A phenylalanine sits on a helix of our target, with the nonpolar side chains of a nanobody gathered around it. The target is a carrier domain-containing protein from Actinomycetes, and the sequence may be just one domain of it.

Here is the target: MDNGFPGLLKPFLKYAGTQPINPEASLNDLGLDSMRAIELLFAIEDTYGVSMPDELLTDATFATAGSLWATIEALRGPR

And here is the starting nanobody, 122 residues long: QVQLQESGGGLVQPGGSLRLSCAASGYTSNIHSMNWVRQAPGEGREWVSGIDVDTGDLYYADSVKGRFTIARDNVKNTLYLLMDSLKSDDTAVYYCARFERLGGQYSLFRYWGQGTQVTVSS

Backbone model:
């Protein structure tokens, strides 16, 4: 997971606090509501230069920080 | 299929104001949110503002808070962005983006408009 990604996530997570984000923790449990997820989606697209296809706008993609990062990394291609 | 069309862009001086409109046509289903997104030349897409359709809550990016106002007219099926105190960094193509629910909490379908150019220069 990219070093800057947790910092990108924290503003959108109501309950994240100051602790490191566990890649396996539920984003929903950390307070990511569906409107915050839209804001986050656009922040991701802006920051990483990707366009998230509609078929990837799913509960599975937004389940955890890890699943979301895996999706971003797949869209960016190899470094 | 929903079709979105923006209008109201143009050339303004710093400190000026514009009102953008986004008209929607076609079949409408379970609307989740209506949003404005902008893209400056050579940059990614930056979310600007949004309306949560279920709650009516309004959201703004920090870069525009206090200067821009989002609104909608359900009767006319139109989304607005009122932009005041415009700066050169607001220069971008402005897109309206609508999300509709497909089920679940985050399962969504995104519609884009064609964009309207806003240019802020002296």
């Amino acid at each position: 997971m990219d070093n800057g990604f947790p910092g990108l996530l924290k503003p959108f997570l109501k309950y994240a606090g100051t602790q490191p984000i566990n890649p396996e923790a539920s984003l929903n449990d950390l307070g990511l509501d569906s409107m915050r997820a839209i804001e986050l989606l656009f922040a991701i697209e802006d920051t990483y230069g990707v366009s998230m296809p509609d078929e990837l706008l799913t509960d599975a993609t937004f389940a955890t920080a890890g699943s979301l990062w895996a999706t971003i990394e797949a869209l960016r291609g190899p470094r | 299929q929903v079709q979105l069309q923006e209008s109201g862009g143009g050339l303004v001086q710093p400190g000026g104001s514009l009102r953008l409109s986004c008209a929607a046509s076609g079949y409408t289903s379970n609307i989740h949110s209506m949003n404005w997104v902008r893209q400056a030349p050579g940059e990614g897409r930056e979310w600007v503002s949004g309306i949560d359709v279920d709650t009516g809550d309004l959201y703004y990016a920090d870069s525009v808070k206090g200067r821009f106002t989002i609104a909608r007219d359900n009767v006319k099926n139109t989304l607005y962005l009122l932009m005041d105190s415009l700066k050169s960094d607001d220069t971008a193509v402005y897109y309206c983006a609508r999300f509709e629910r497909l089920g679940g909490q985050y399962s969504l379908f995104r519609y884009w408009g064609q964009g309207t150019q806003v240019t802020v220069s002296s």

Every structure and every shift in binding here is a computed prediction that no measurement has checked. Numbering runs sequentially along each chain, with no antibody scheme.

That phenylalanine is the target's Phe42, and the binder meets it with framework residues Val37, Trp47 and Trp112, plus Phe99 and Arg110 from CDR3. Further along the helix, CDR1 and CDR2 cover the target's Met35, while CDR3 also runs beside the target's stretch from Met52 to Asp59. Every swap is made in the binder, starting from the best design so far, which we call the reference.

We begin in CDR3, with tyrosine in place of Phe109. The predicted effect is neutral, and the reference stays. Either ring rests against the target's Asp54, and the added hydroxyl finds no new partner.

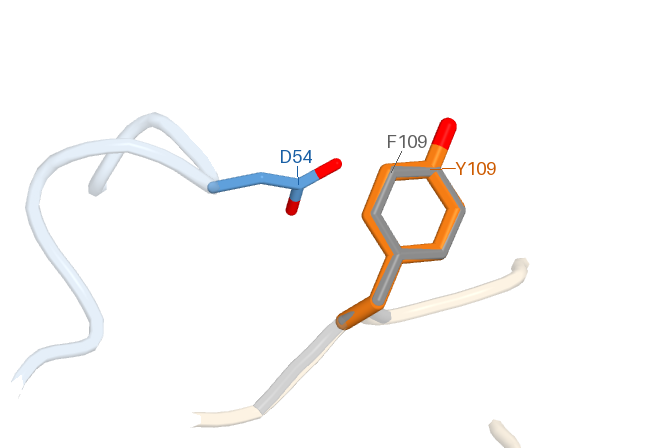
Tyrosine in place of Phe109, with the old side chain in gray, the new one in orange and the target's Asp54 in blue. The close-ups each come from a single predicted structure, whose polar contacts are dashed; the text goes by what most predictions agree on, which may be fewer bonds.

Next door, we put methionine in place of Leu108. This variant is expected to be a stronger binder and becomes the reference. Both residues touch the target's Ile38 and form a backbone hydrogen bond with its Leu57. Elsewhere, the binder's Asn35 now reaches the target's Phe42. Methionine is unbranched and flexible, so it may settle more easily into the same nonpolar space.

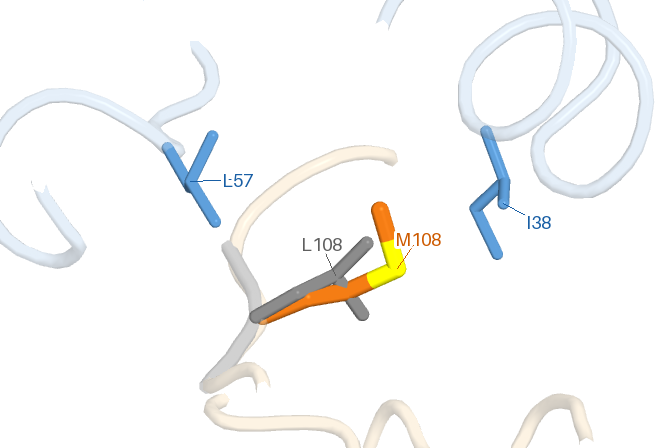
Methionine in place of Leu108, beside the target's Ile38 and Leu57.

Now take isoleucine in place of Gln105 together with asparagine in place of Ser107. The predicted effect is positive, and both are carried forward. Ile105 keeps the backbone hydrogen bond to the target's Asp59 and adds contact with its Asn28. At 107, the bond from the binder's backbone to Asp59 goes, but asparagine still bonds to that residue's backbone and also leans on the target's Thr58. The added packing may explain the gain, though we cannot credit either swap alone.

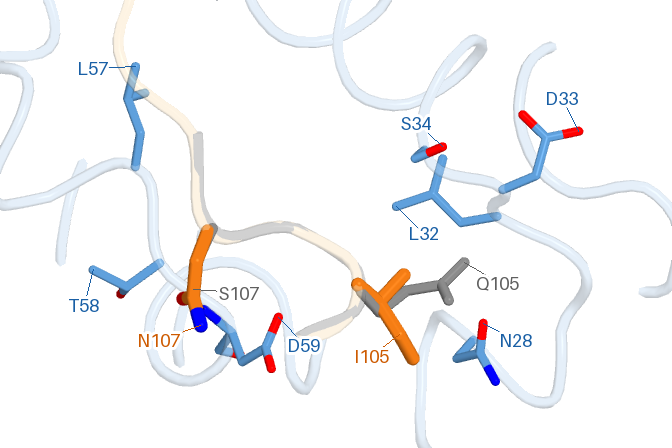
Isoleucine in place of Gln105 and asparagine in place of Ser107, with target residues including Asn28, Thr58 and Asp59.

With leucine in place of Met108, the variant is expected to be a weaker binder, so methionine stays. Leucine keeps the backbone bond and touches the target's Leu57 as well as Ile38, while the binder's Ile105 shifts from the target's Asn28 to Ser34. The preference for methionine thus holds in a second background, even though leucine gains a neighbor.

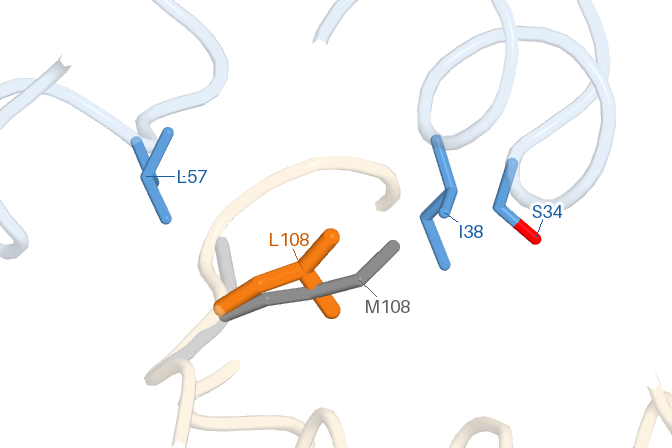
Leucine in place of Met108, near the target's Ser34, Ile38 and Leu57.

What about serine in place of Met108? The predicted effect is strongly negative, and we keep the reference. The variant cannot be placed reliably on the target, so there are no new contacts to read. A small polar side chain plausibly leaves the space beside the target's Ile38 unfilled.

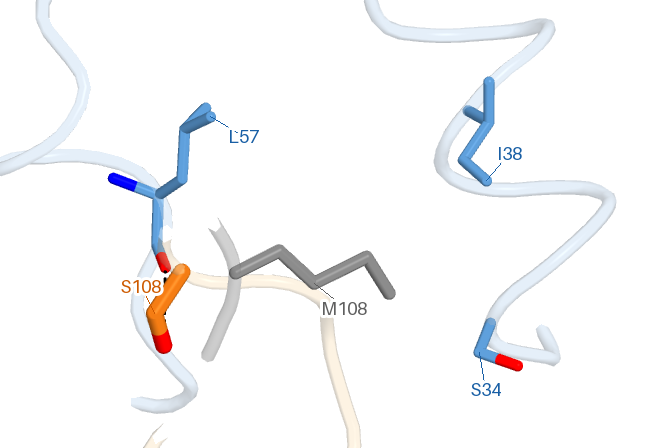
Serine in place of Met108, with the target's Ser34, Ile38 and Leu57.

The next variant has serine in place of Phe99 and leucine in place of Ile105. It is expected to be a much weaker binder and is set aside. Again, no dependable bound arrangement emerges. In the reference, Phe99 lies across the target's Ile38, Leu41 and Phe42, while Ile105 touches its Asn28. Losing the ring from that nonpolar patch seems the likelier cause, but the swaps are not tested separately.

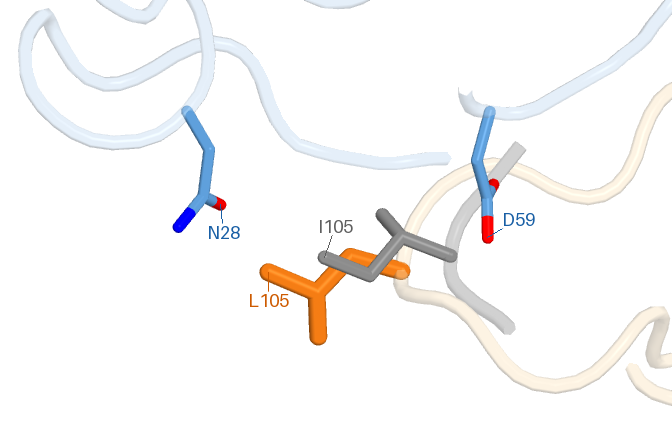
Leucine in place of Ile105, beside the target's Asn28 and Asp59.

Over in CDR2, we try phenylalanine in place of Tyr59. Predicted binding is essentially unchanged, and tyrosine remains. The ring still meets the target's Met35 but no longer its Arg36, which suggests that neither the hydroxyl nor that contact matters much.

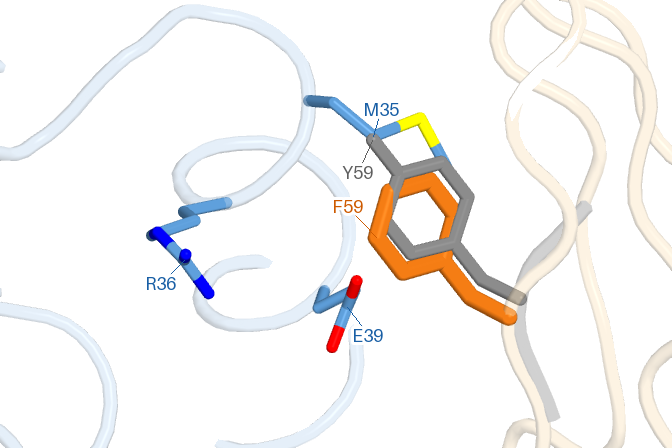
Phenylalanine in place of Tyr59, with the target's Met35, Arg36 and Glu39.

Back in CDR3, tyrosine in place of Met108 comes with lysine in place of Arg110. The predicted effect is sharply negative, and neither is kept. Tyr108 touches the target's Ile38 but loses the backbone bond to its Leu57. Lys110 keeps the hydrogen bonds to the target's Met52 and Asp54, yet trades the Glu45 salt bridge and Phe42 contact for an Asp54 salt bridge and Leu57 contact. The binder's Ile105 also leaves the target's Asn28. A bulky ring may displace the backbone, and lysine lacks arginine's reach and flat charged group; either could be responsible.

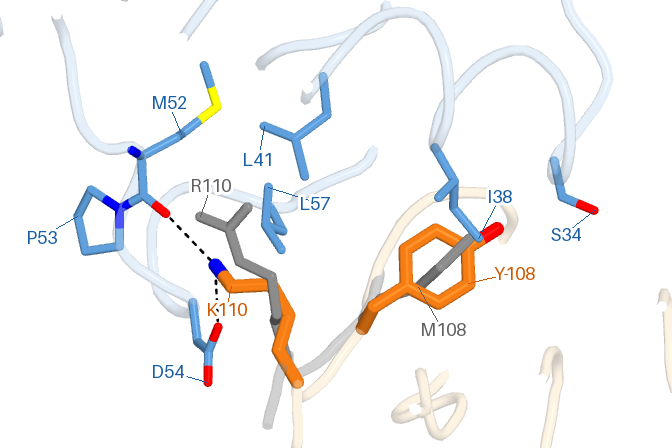
Tyrosine in place of Met108 and lysine in place of Arg110, with target residues including Ile38, Met52, Asp54 and Leu57.

Consider arginine in place of Phe109. We expect a stronger binder, and this becomes the reference. The old ring rests on the target's Asp54, whereas arginine only grazes it, so direct contacts do not explain the gain. Perhaps a positive charge suits this acidic neighborhood even at a distance, which would fit uncharged tyrosine making no difference.

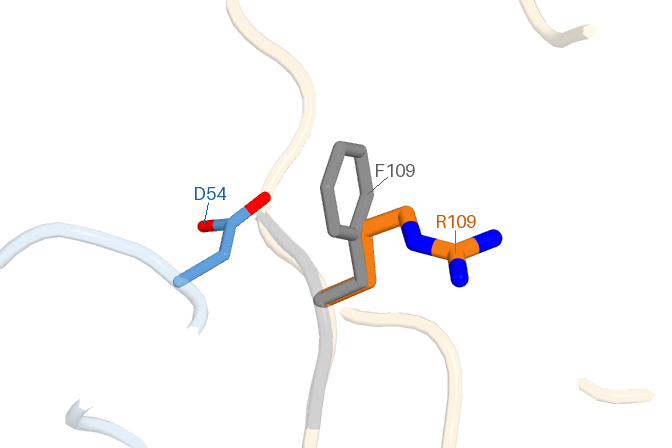
Arginine in place of Phe109, near the target's Asp54.

Now we pair glutamine in place of Gly104 with tyrosine in place of Asn107. The predicted effect is large and negative, so the reference holds. Position 104 hardly reaches the target's Asp59 either way. Tyr107 stays on the target's Thr58, but bonds to Asp59 through its own backbone, where asparagine bonds to the target's backbone. Further off, the binder's Phe99 loses the target's Leu41, and its Arg110 switches salt bridges from Glu45 to Asp54. The binder's framework Arg45 takes up the target's Glu45 and Phe42. Added bulk or lost glycine flexibility may be reshaping the loop.

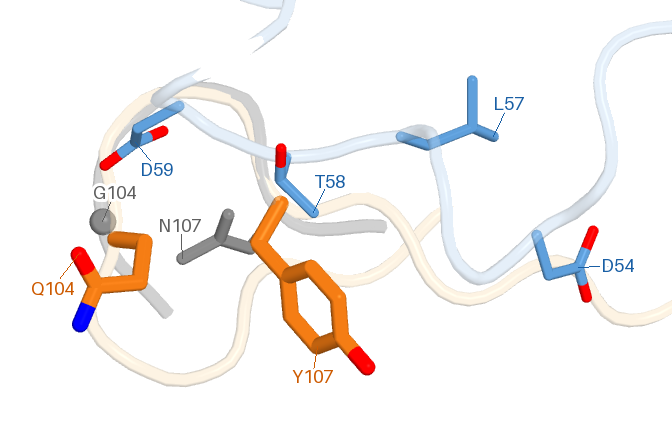
Glutamine in place of Gly104 and tyrosine in place of Asn107, with the target's Asp54, Leu57, Thr58 and Asp59.

Another pair puts glutamate in place of Gly50 and leucine in place of Asn107. This is expected to be a far weaker binder, and both swaps are dropped. In CDR2, Glu50 presses on the target's Met35, which glycine only brushes, but brings a negative charge close to the target's Glu39. The binder's Tyr59 also loses Met35. Leu107 still touches the target's Thr58, without the hydrogen bond to Asp59. Repulsion and the missing bond are both plausible costs that this variant cannot separate.

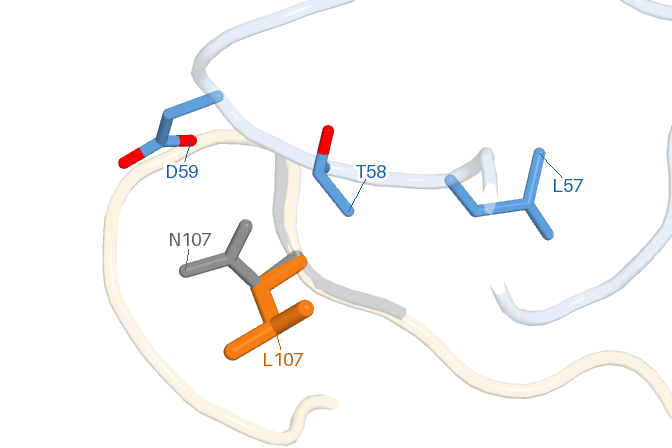
Leucine in place of Asn107, beside the target's Leu57, Thr58 and Asp59.

For histidine in place of Arg110, the predicted effect is strongly negative, and arginine stays. Arginine lies against the target's Phe42, pairs with its Glu45 and bonds to the backbone of its Met52. The shorter, mostly uncharged histidine gives these up and engages only the target's Asp54. The binder's Arg45 picks up the salt bridge to Glu45, apparently without making up the loss.

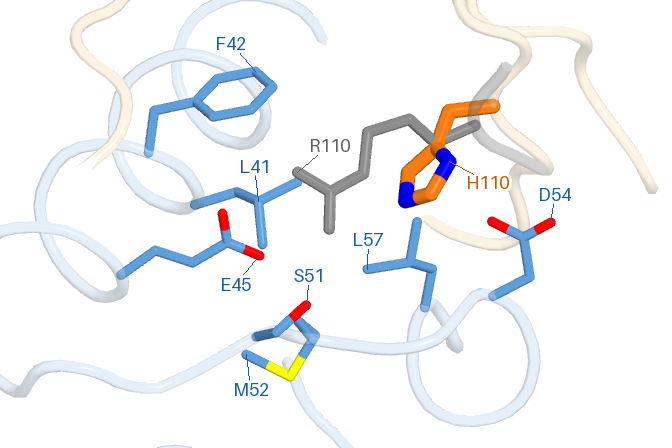
Histidine in place of Arg110, with target residues including Phe42, Glu45, Met52 and Asp54.

Next comes alanine in place of Tyr59. Predicted binding stays about level, and the reference is unchanged. Alanine loses the target's Met35 and scarcely reaches its Glu39, while the binder's Asn35 gains contact with the target's Phe42. Together with the phenylalanine variant, this suggests that the side chain here contributes little.

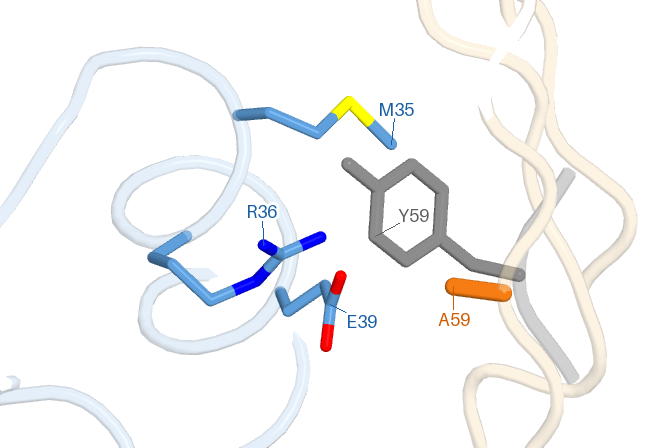
Alanine in place of Tyr59, with the target's Met35, Arg36 and Glu39.

Also in CDR2, we put leucine in place of Asp52. The predicted effect is positive, giving us a new reference. Both side chains touch the target's Met35, but leucine probably suits that greasy neighbor better, since no charge has to shed water to lie against it. The binder's His32 also gains contact with the target's Met35 and Ile38, while its Met108 loses touch with Ile38.

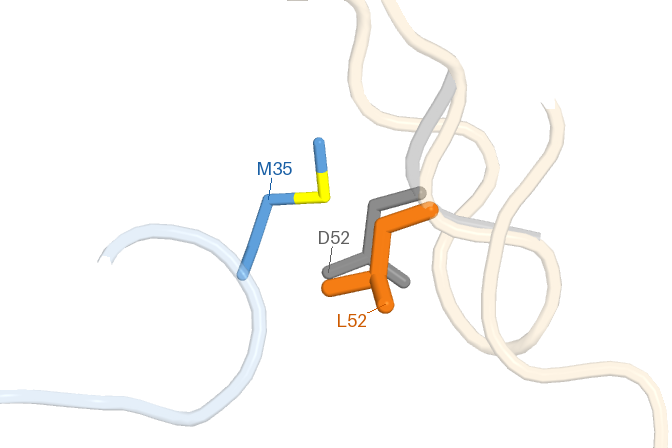
Leucine in place of Asp52, against the target's Met35.

With tryptophan in place of Arg110, we expect a much weaker binder, and the swap is not adopted. The ring meets the target's Leu41, Asp54 and Leu57, but arginine's links to Phe42, Glu45 and Met52 disappear. The binder's His32, Leu52 and Phe99 lose the target's Ile38, Met35 and Leu41, respectively. New framework contacts from Arg45 and Trp47 do not appear to compensate.

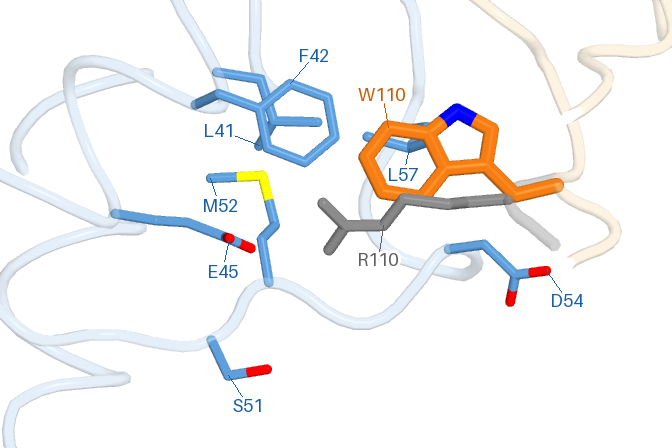
Tryptophan in place of Arg110, with target residues including Leu41, Glu45, Asp54 and Leu57.

In CDR1, we try tryptophan in place of Ser33. The predicted effect is heavily negative, so serine remains. Serine only skims the target's Met35 and Ile38, whereas tryptophan presses on both and on Ser34. But the binder's neighboring His32 loses its hydrogen bond to Ser34 and its packing there and on Met35. The large ring seems to crowd the histidine out, a cost that added contacts from the binder's Arg45, Met108 and Arg110 do not repay.

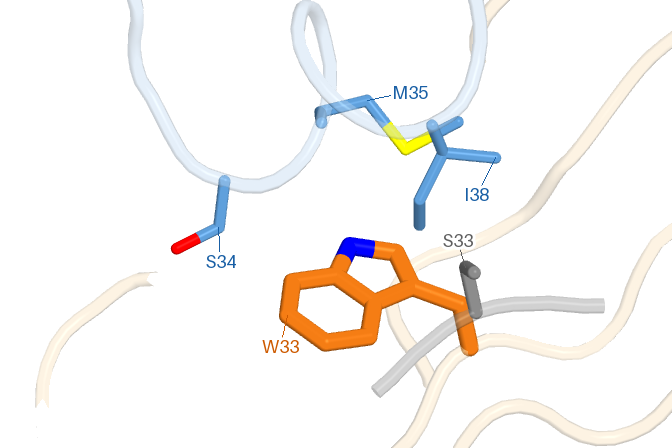
Tryptophan in place of Ser33, beside the target's Ser34, Met35 and Ile38.

Now put glutamate in place of Arg110. This variant is expected to be a weaker binder, and the reference stands. Glutamate touches the target's Asp54 and Leu57, setting like charges together at Asp54, and loses arginine's links to Phe42, Glu45 and Met52. The binder's Leu52 also leaves the target's Met35. In the framework, Arg45 meets the target's Phe42 and Glu45, and the Gly44 backbone bonds to the target's Asp46. The contacts do not clearly explain why reversing the charge costs less than histidine or tryptophan does.

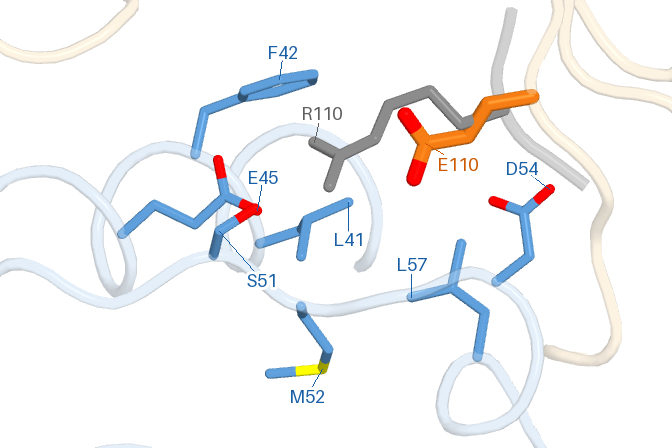
Glutamate in place of Arg110, with target residues including Phe42, Glu45, Asp54 and Leu57.

The best design overall therefore carries Leu52, Ile105, Asn107, Met108 and Arg109. It is expected to be a much stronger binder than the starting nanobody, and its interface is modelled with confidence.

Here is its sequence: QVQLQESGGGLVQPGGSLRLSCAASGYTSNIHSMNWVRQAPGEGREWVSGILVDTGDLYYADSVKGRFTIARDNVKNTLYLLMDSLKSDDTAVYYCARFERLGGIYNMRRYWGQGTQVTVSS

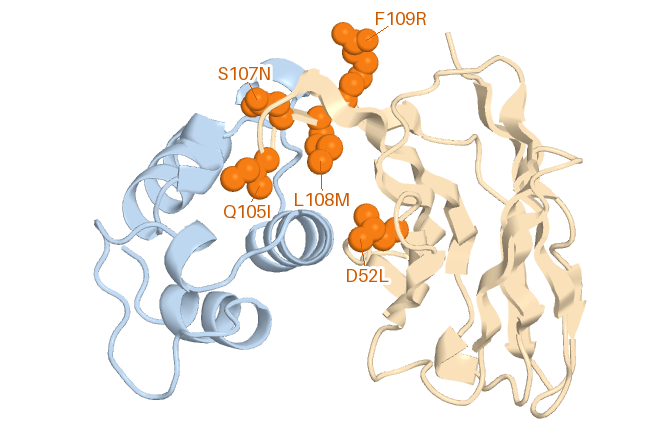
The whole final complex, with the target in pale blue, the binder in pale orange and the side chains that differ from the start as orange spheres.

So what does this target want from a binder? The predictions favor a nonpolar surround for its Phe42, supplied by the binder's Phe99, Val37, Trp47 and Trp112, although none is varied alone. They clearly favor arginine at binder position 110, spanning the target's Phe42, Glu45 and Met52. At 108 they prefer methionine, with its backbone bonded to the target's Leu57, even though its Ile38 contact is absent from the final model. The binder's Ile105 and Asn107 are favored as a pair, flanking the unchanged Tyr106, which nestles among target residues including Leu32, Ala37 and Phe62.

Around that core, the predictions favor leucine over aspartate at binder position 52 and a positive side chain at 109, while 59 tolerates change. They argue against replacing Arg110, against a small polar residue at 108, and against bulk at 33 beside His32. Less certainly, because the evidence comes from paired swaps, they also discourage shrinking the binder's Phe99, giving up the hydrogen bond from its Asn107, or placing an acid near the target's Glu39.